The target is the ATP-dependent Clp protease proteolytic subunit.

Target sequence: MSDEGRPLVLRKRIAEDLLAQRIMLLDTPLDDEIGALLCAQLVLLSAEDPTADISFWINSPGGSVPAMLAIADTMRLVPNDVSTVVMGMAYSAGQFLLCCGTEGKRYALPHAKVLLHQGSAGIGGNAVDIELQAGDLRHMRDTVLGIIAERTGQTVERVFEDSLRDHMFTAEEARDYGFIDEVITDLGQIRPSPRRRTGLQHHHTPAGGER

Starting binder sequence: GKKMKILKFNVKDLDELIKFAIELAKKYSDEDSIKINIFFDDSDDDYYESYDDGGYGDSKITIKIEYDDDEELEEKVEELVELIEKLYESLFLP

All structures here are computed rather than measured, as is every verdict on whether a substitution strengthens, weakens or preserves binding.

Trial 1 substitutes K to L at position 35 and D to T at position 42 of the binder, and predicted affinity holds steady. Both lie on the binder's second strand. L35 reaches target G125, which the lysine did not. T42 removes a negative charge near target D166, but gives up the aspartate's contacts with target Q118 for a hydrogen bond to the G119 backbone. Gains and losses may cancel, and neither substitution is kept.

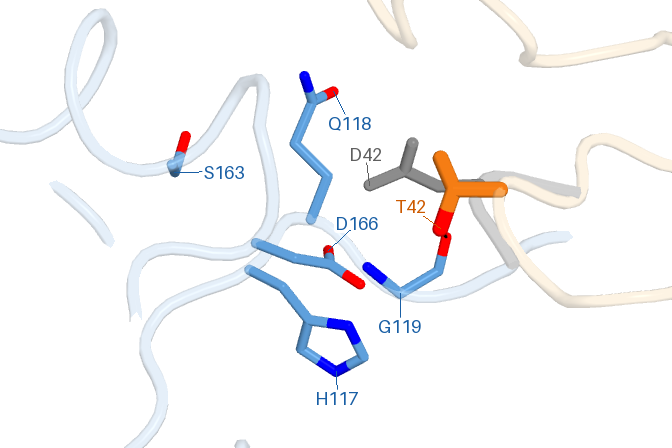
D to T at binder position 42 near target Q118, G119 and D166, with the old side chain gray, the new one orange and target residues blue. Each close-up shows one of several predicted models, with close polar atoms joined by dashes; the discussion ignores those that don't recur across predictions.

In trial 2, F to M at position 39 and Y to N at position 47 presumably leave the binder on par with the parent sequence. On the strand, M39 keeps the phenylalanine's contact with target G122 and adds A121. In a loop, N47 loses the tyrosine's packing against target L115 and H117, which suggests that this contact is dispensable. The parent sequence stays.

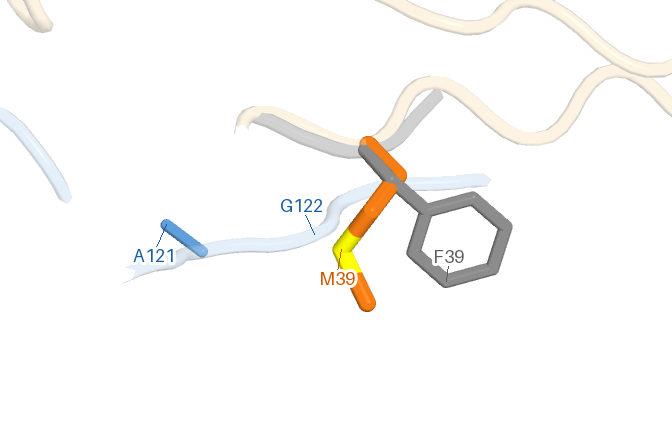
F to M at binder position 39, beside target A121 and G122.

Trial 3 combines I to V at position 18, A to W at position 25 and I to H at position 38. The variant is predicted to bind far more loosely, and cannot be placed reliably on the target. In the parent sequence, first-helix residues I18 and A25 lie against the target helix spanning A127 to R138, while strand residue I38 pairs with target I123. Lost hydrophobic surface, crowding by tryptophan or a buried polar histidine could each be responsible.

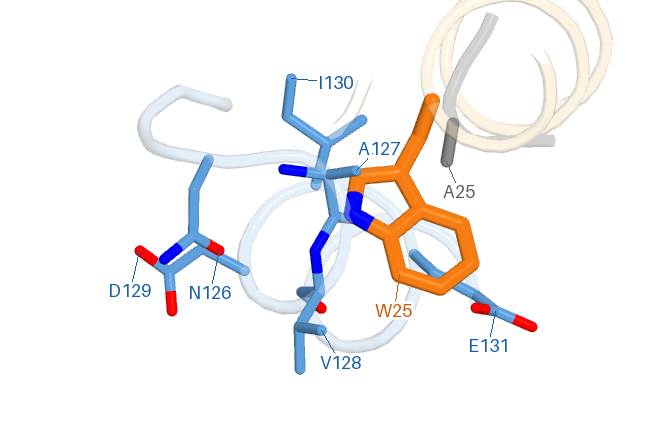
A to W at binder position 25, overlaid on the parent pose near target A127, I130 and E131.

Under trial 4's I to F at position 22 and D to S at position 44, predicted affinity goes up. The helix residue I22 touched only target A134, whereas F22 spreads across E131, A134 and G135. Small alanine and glycine residues plausibly leave room for a ring to lie flat. In the loop, S44 hydrogen-bonds to target D166, where the like-charged aspartate made no lasting contact. Either could help, and both enter the parent sequence.

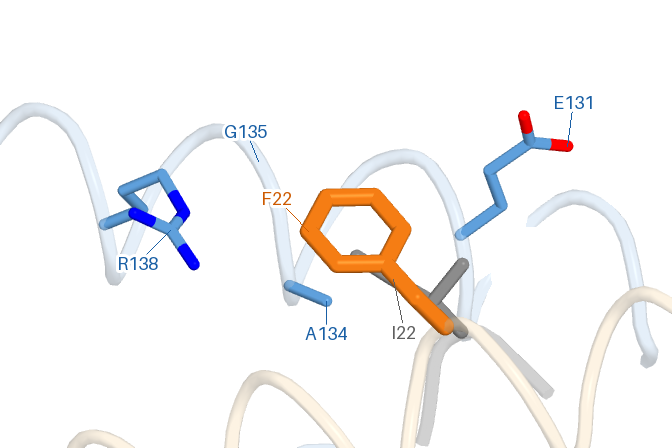
I to F at binder position 22, with target E131, A134, G135 and R138.

Trial 5 brings D to Y at position 15, K to L at position 35 and I to L at position 38, presumably making the binder superior to the parent sequence. Y15, on the first helix, gives up a salt bridge to target R141 but lies against R141, D142, L145 and F160 and hydrogen-bonds to D142. A ring with a hydroxyl suits such a mixed polar and hydrophobic patch. L35 again reaches target G125, and L38 keeps the backbone pairing with I123 while adding I130. All three are carried forward, with their separate contributions unknown.

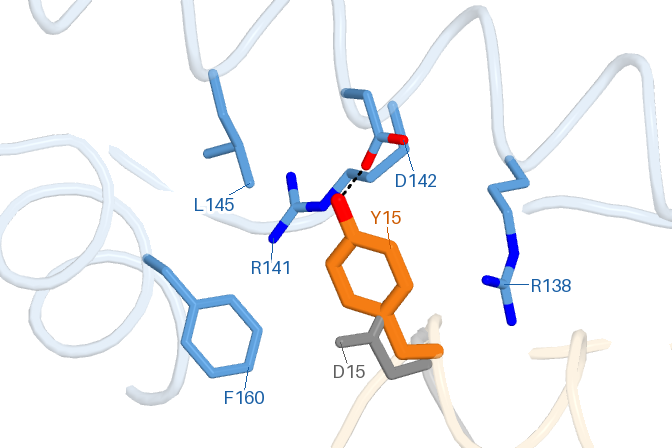
D to Y at binder position 15, among target R138, R141, D142, L145 and F160.

With A to W at position 21 and Y to W at position 28, the trial 6 variant is expected to bind much more loosely. No dependable model of the complex emerges. The binder's A21 only grazes target I123, I130 and A134, and loop residue Y28 only grazes A127. Light contact need not mean spare room: tryptophan at 21 may wedge the helix away from the target, though W28 could also contribute.

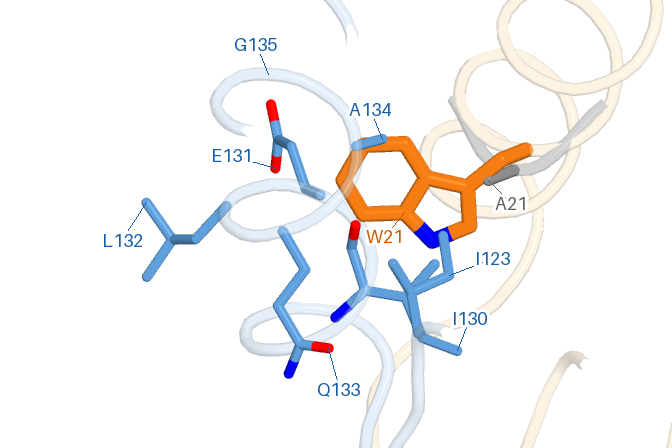
A to W at binder position 21, overlaid on the parent pose near target I123, I130 and A134.

Under I to K at position 36 and L to T at position 38, in trial 7, computed affinity drops sharply and the binding geometry becomes uncertain. These binder residues pair with the backbones of target G125 and I123, and both side chains rest on I130. A charged and a small polar side chain probably cannot replace that hydrophobic cover.

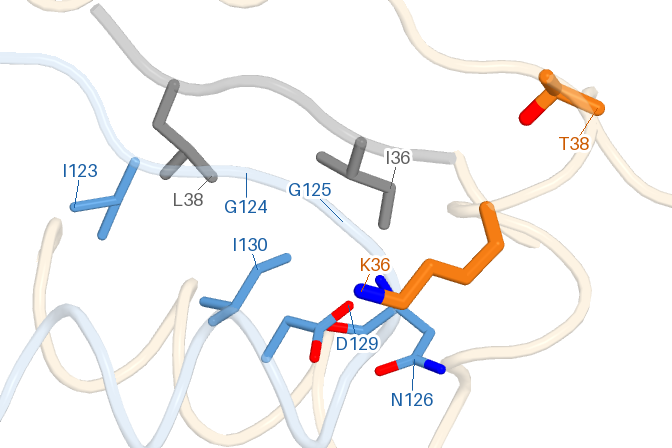
I to K at binder position 36 and L to T at position 38, overlaid on the parent pose near target I123, G125 and I130.

Trial 8 makes L to A at position 14 and F to Q at position 22, presumably leaving the binder inferior to the parent sequence. The binder's A14 retains its backbone hydrogen bond to target Q118 and its contact with R141, but no longer reaches L137. Q22 touches only target A134, where the ring also covered E131, G135 and R138. Binder L38 also loses its packing with target I123. New contacts from binder Y15 and L17 apparently do not make up for the lost hydrophobic surface.

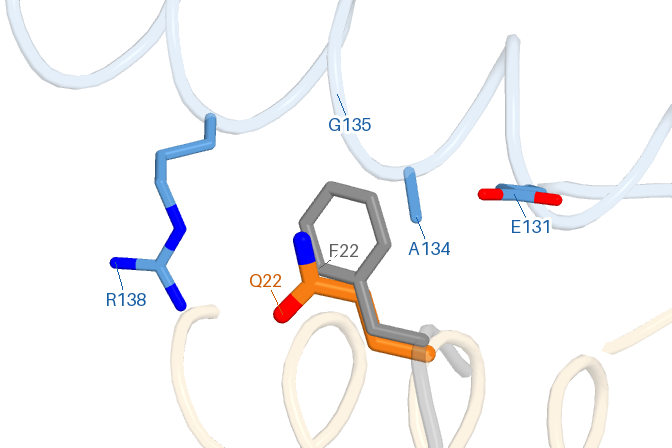
F to Q at binder position 22, facing target E131, A134, G135 and R138.

In trial 9, with I to M at position 36 and D to S at position 41, the variant is modelled to bind about as tightly as the parent sequence. M36 preserves the pairing with target G125 and the contact with I130, as another sizeable hydrophobic residue might. S41 loses the aspartate's hydrogen bond to target S120, and binder L38 slips off the I123 side chain, both at little apparent cost. Neither substitution is adopted.

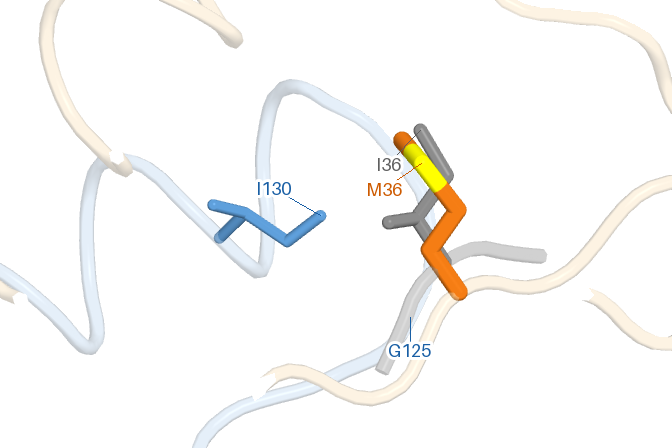
I to M at binder position 36, next to target G125 and I130.

Under trial 10's A to N at position 21 and F to H at position 22, predicted affinity falls steeply, with no trustworthy placement of the binder. Asparagine would bring an amide toward hydrophobic target I123 and I130, and histidine offers A134 and G135 a smaller, more polar ring. This face of the binder's helix seems to need nonpolar side chains.

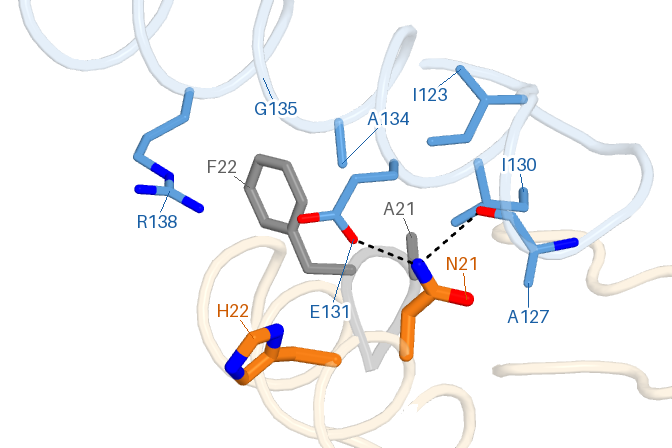
A to N at binder position 21 and F to H at position 22, with target I123, I130, A134 and G135.

In trial 11, F to L at position 40 and D to H at position 42 presumably make the binder weaker than the parent sequence. L40 keeps the backbone pairing with target A121 but loses the ring's contact with Q118. H42 replaces charge repulsion at target D166 with a hydrogen bond, yet loses the aspartate's bonds to the Q118 and G119 backbones. Binder Y47 gains contact with target L115. The weakened hold around Q118 may outweigh these gains.

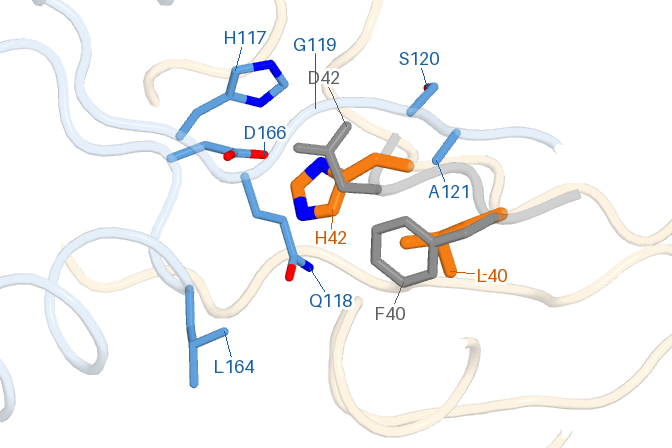
F to L at binder position 40 and D to H at position 42, near target Q118, G119, A121 and D166.

The trial 12 variant, with I to G at position 18 and I to V at position 36, is predicted to bind far more loosely and has no well-defined position on the target. Glycine removes the side chain that met target L137 and R138, and tends to destabilize helices. Valine shortens the reach toward target I130. The glycine looks the harsher substitution, but the two are not separated.

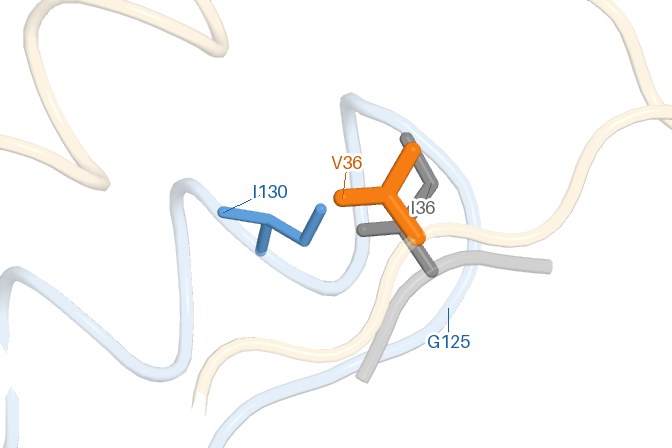
I to V at binder position 36, beside target G125 and I130.

Under trial 13's D to P at position 13, I to T at position 36 and F to A at position 39, computed affinity declines heavily, and the complex cannot be modelled reliably. In the parent sequence these residues meet target F160 and L164, I130, and G122 respectively. Proline may distort the loop before the binder's first helix, while threonine and alanine strip hydrophobic bulk from its strand.

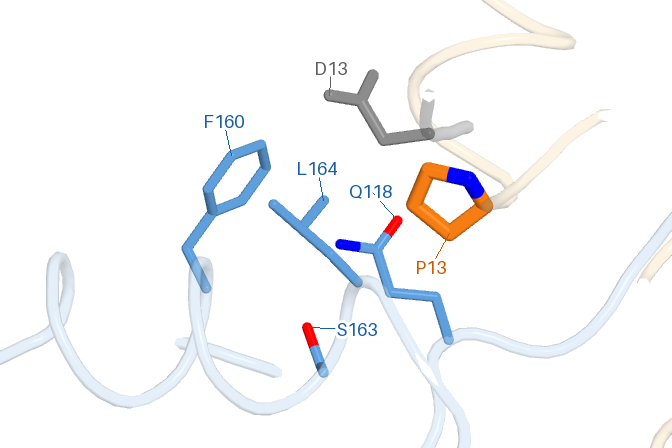
D to P at binder position 13, near target F160 and L164.

Trial 14 introduces D to F at position 13, D to N at position 41 and D to L at position 42, presumably making the binder far inferior to the parent sequence. Its placement is again uncertain. Trial 9 suggests that the D41 bond to target S120 is expendable, so suspicion falls more on a bulky F13 beside target F160 and L164, or on L42, whose side chain cannot hydrogen-bond to the Q118 and G119 backbones.

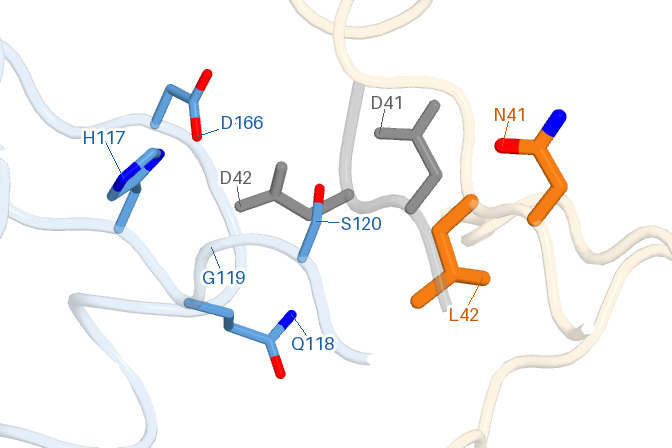
D to N at binder position 41 and D to L at position 42, overlaid on the parent pose near target Q118, G119, S120 and D166.

With S to R at position 29 and D to T at position 42, the trial 15 variant is predicted to bind more tightly. Loop position 29 makes no lasting target contact before or after, and T42 only brushes target Q118 and G119, so the contacts do not explain the gain. Relief of repulsion from target D166 may contribute, although T42 brought no net benefit alongside L35 in trial 1. Both substitutions are kept.

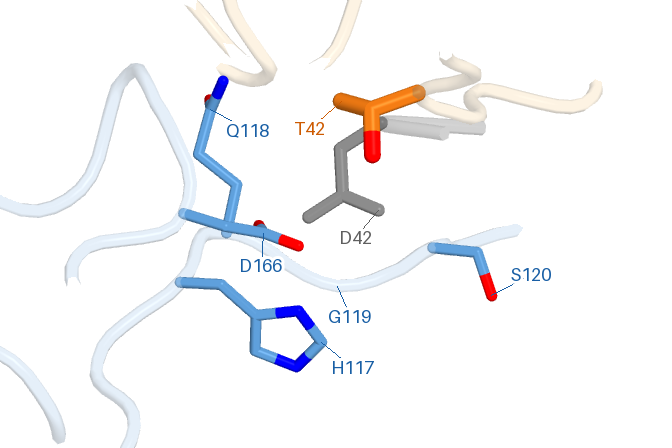
D to T at binder position 42, with target Q118, G119 and D166.

This variant is the best overall. It carries Y15, F22, R29, L35, L38, T42 and S44, has a confidently modelled interface, and is predicted to bind far better than the starting design.

Final binder sequence: GKKMKILKFNVKDLYELIKFAFELAKKYRDEDSILINLFFDTSSDDYYESYDDGGYGDSKITIKIEYDDDEELEEKVEELVELIEKLYESLFLP

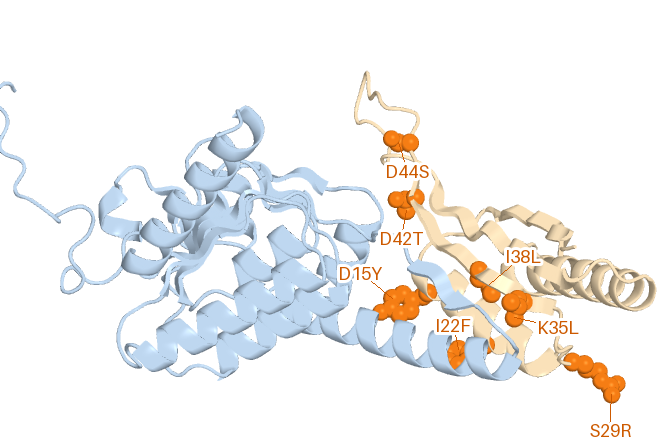
The final complex, with the target pale blue, the binder pale orange and side chains that differ from the start as orange spheres.

For this target, the predictions favor a binder strand whose positions 36, 38 and 40 pair with the backbones of target G125, I123 and A121. They favor isoleucine or methionine at 36 and leucine or isoleucine at 38, covering target I130 and I123, with phenylalanine at 40 against Q118. On the binder's helix, they favor L14 and I18 against target L137, tyrosine at 15 across R141, D142, L145 and F160, phenylalanine at 22 over A134 and G135, and small residues at 21 and 25. Near target D166, small neutral polar residues at binder positions 42 and 44 appear suitable.

The substitutions to avoid are those that shrink the hydrophobic contacts or make them polar, put tryptophan at 21 or 25, or put proline or phenylalanine at 13. Every trial changes several residues at once, so these single-position preferences remain inferences.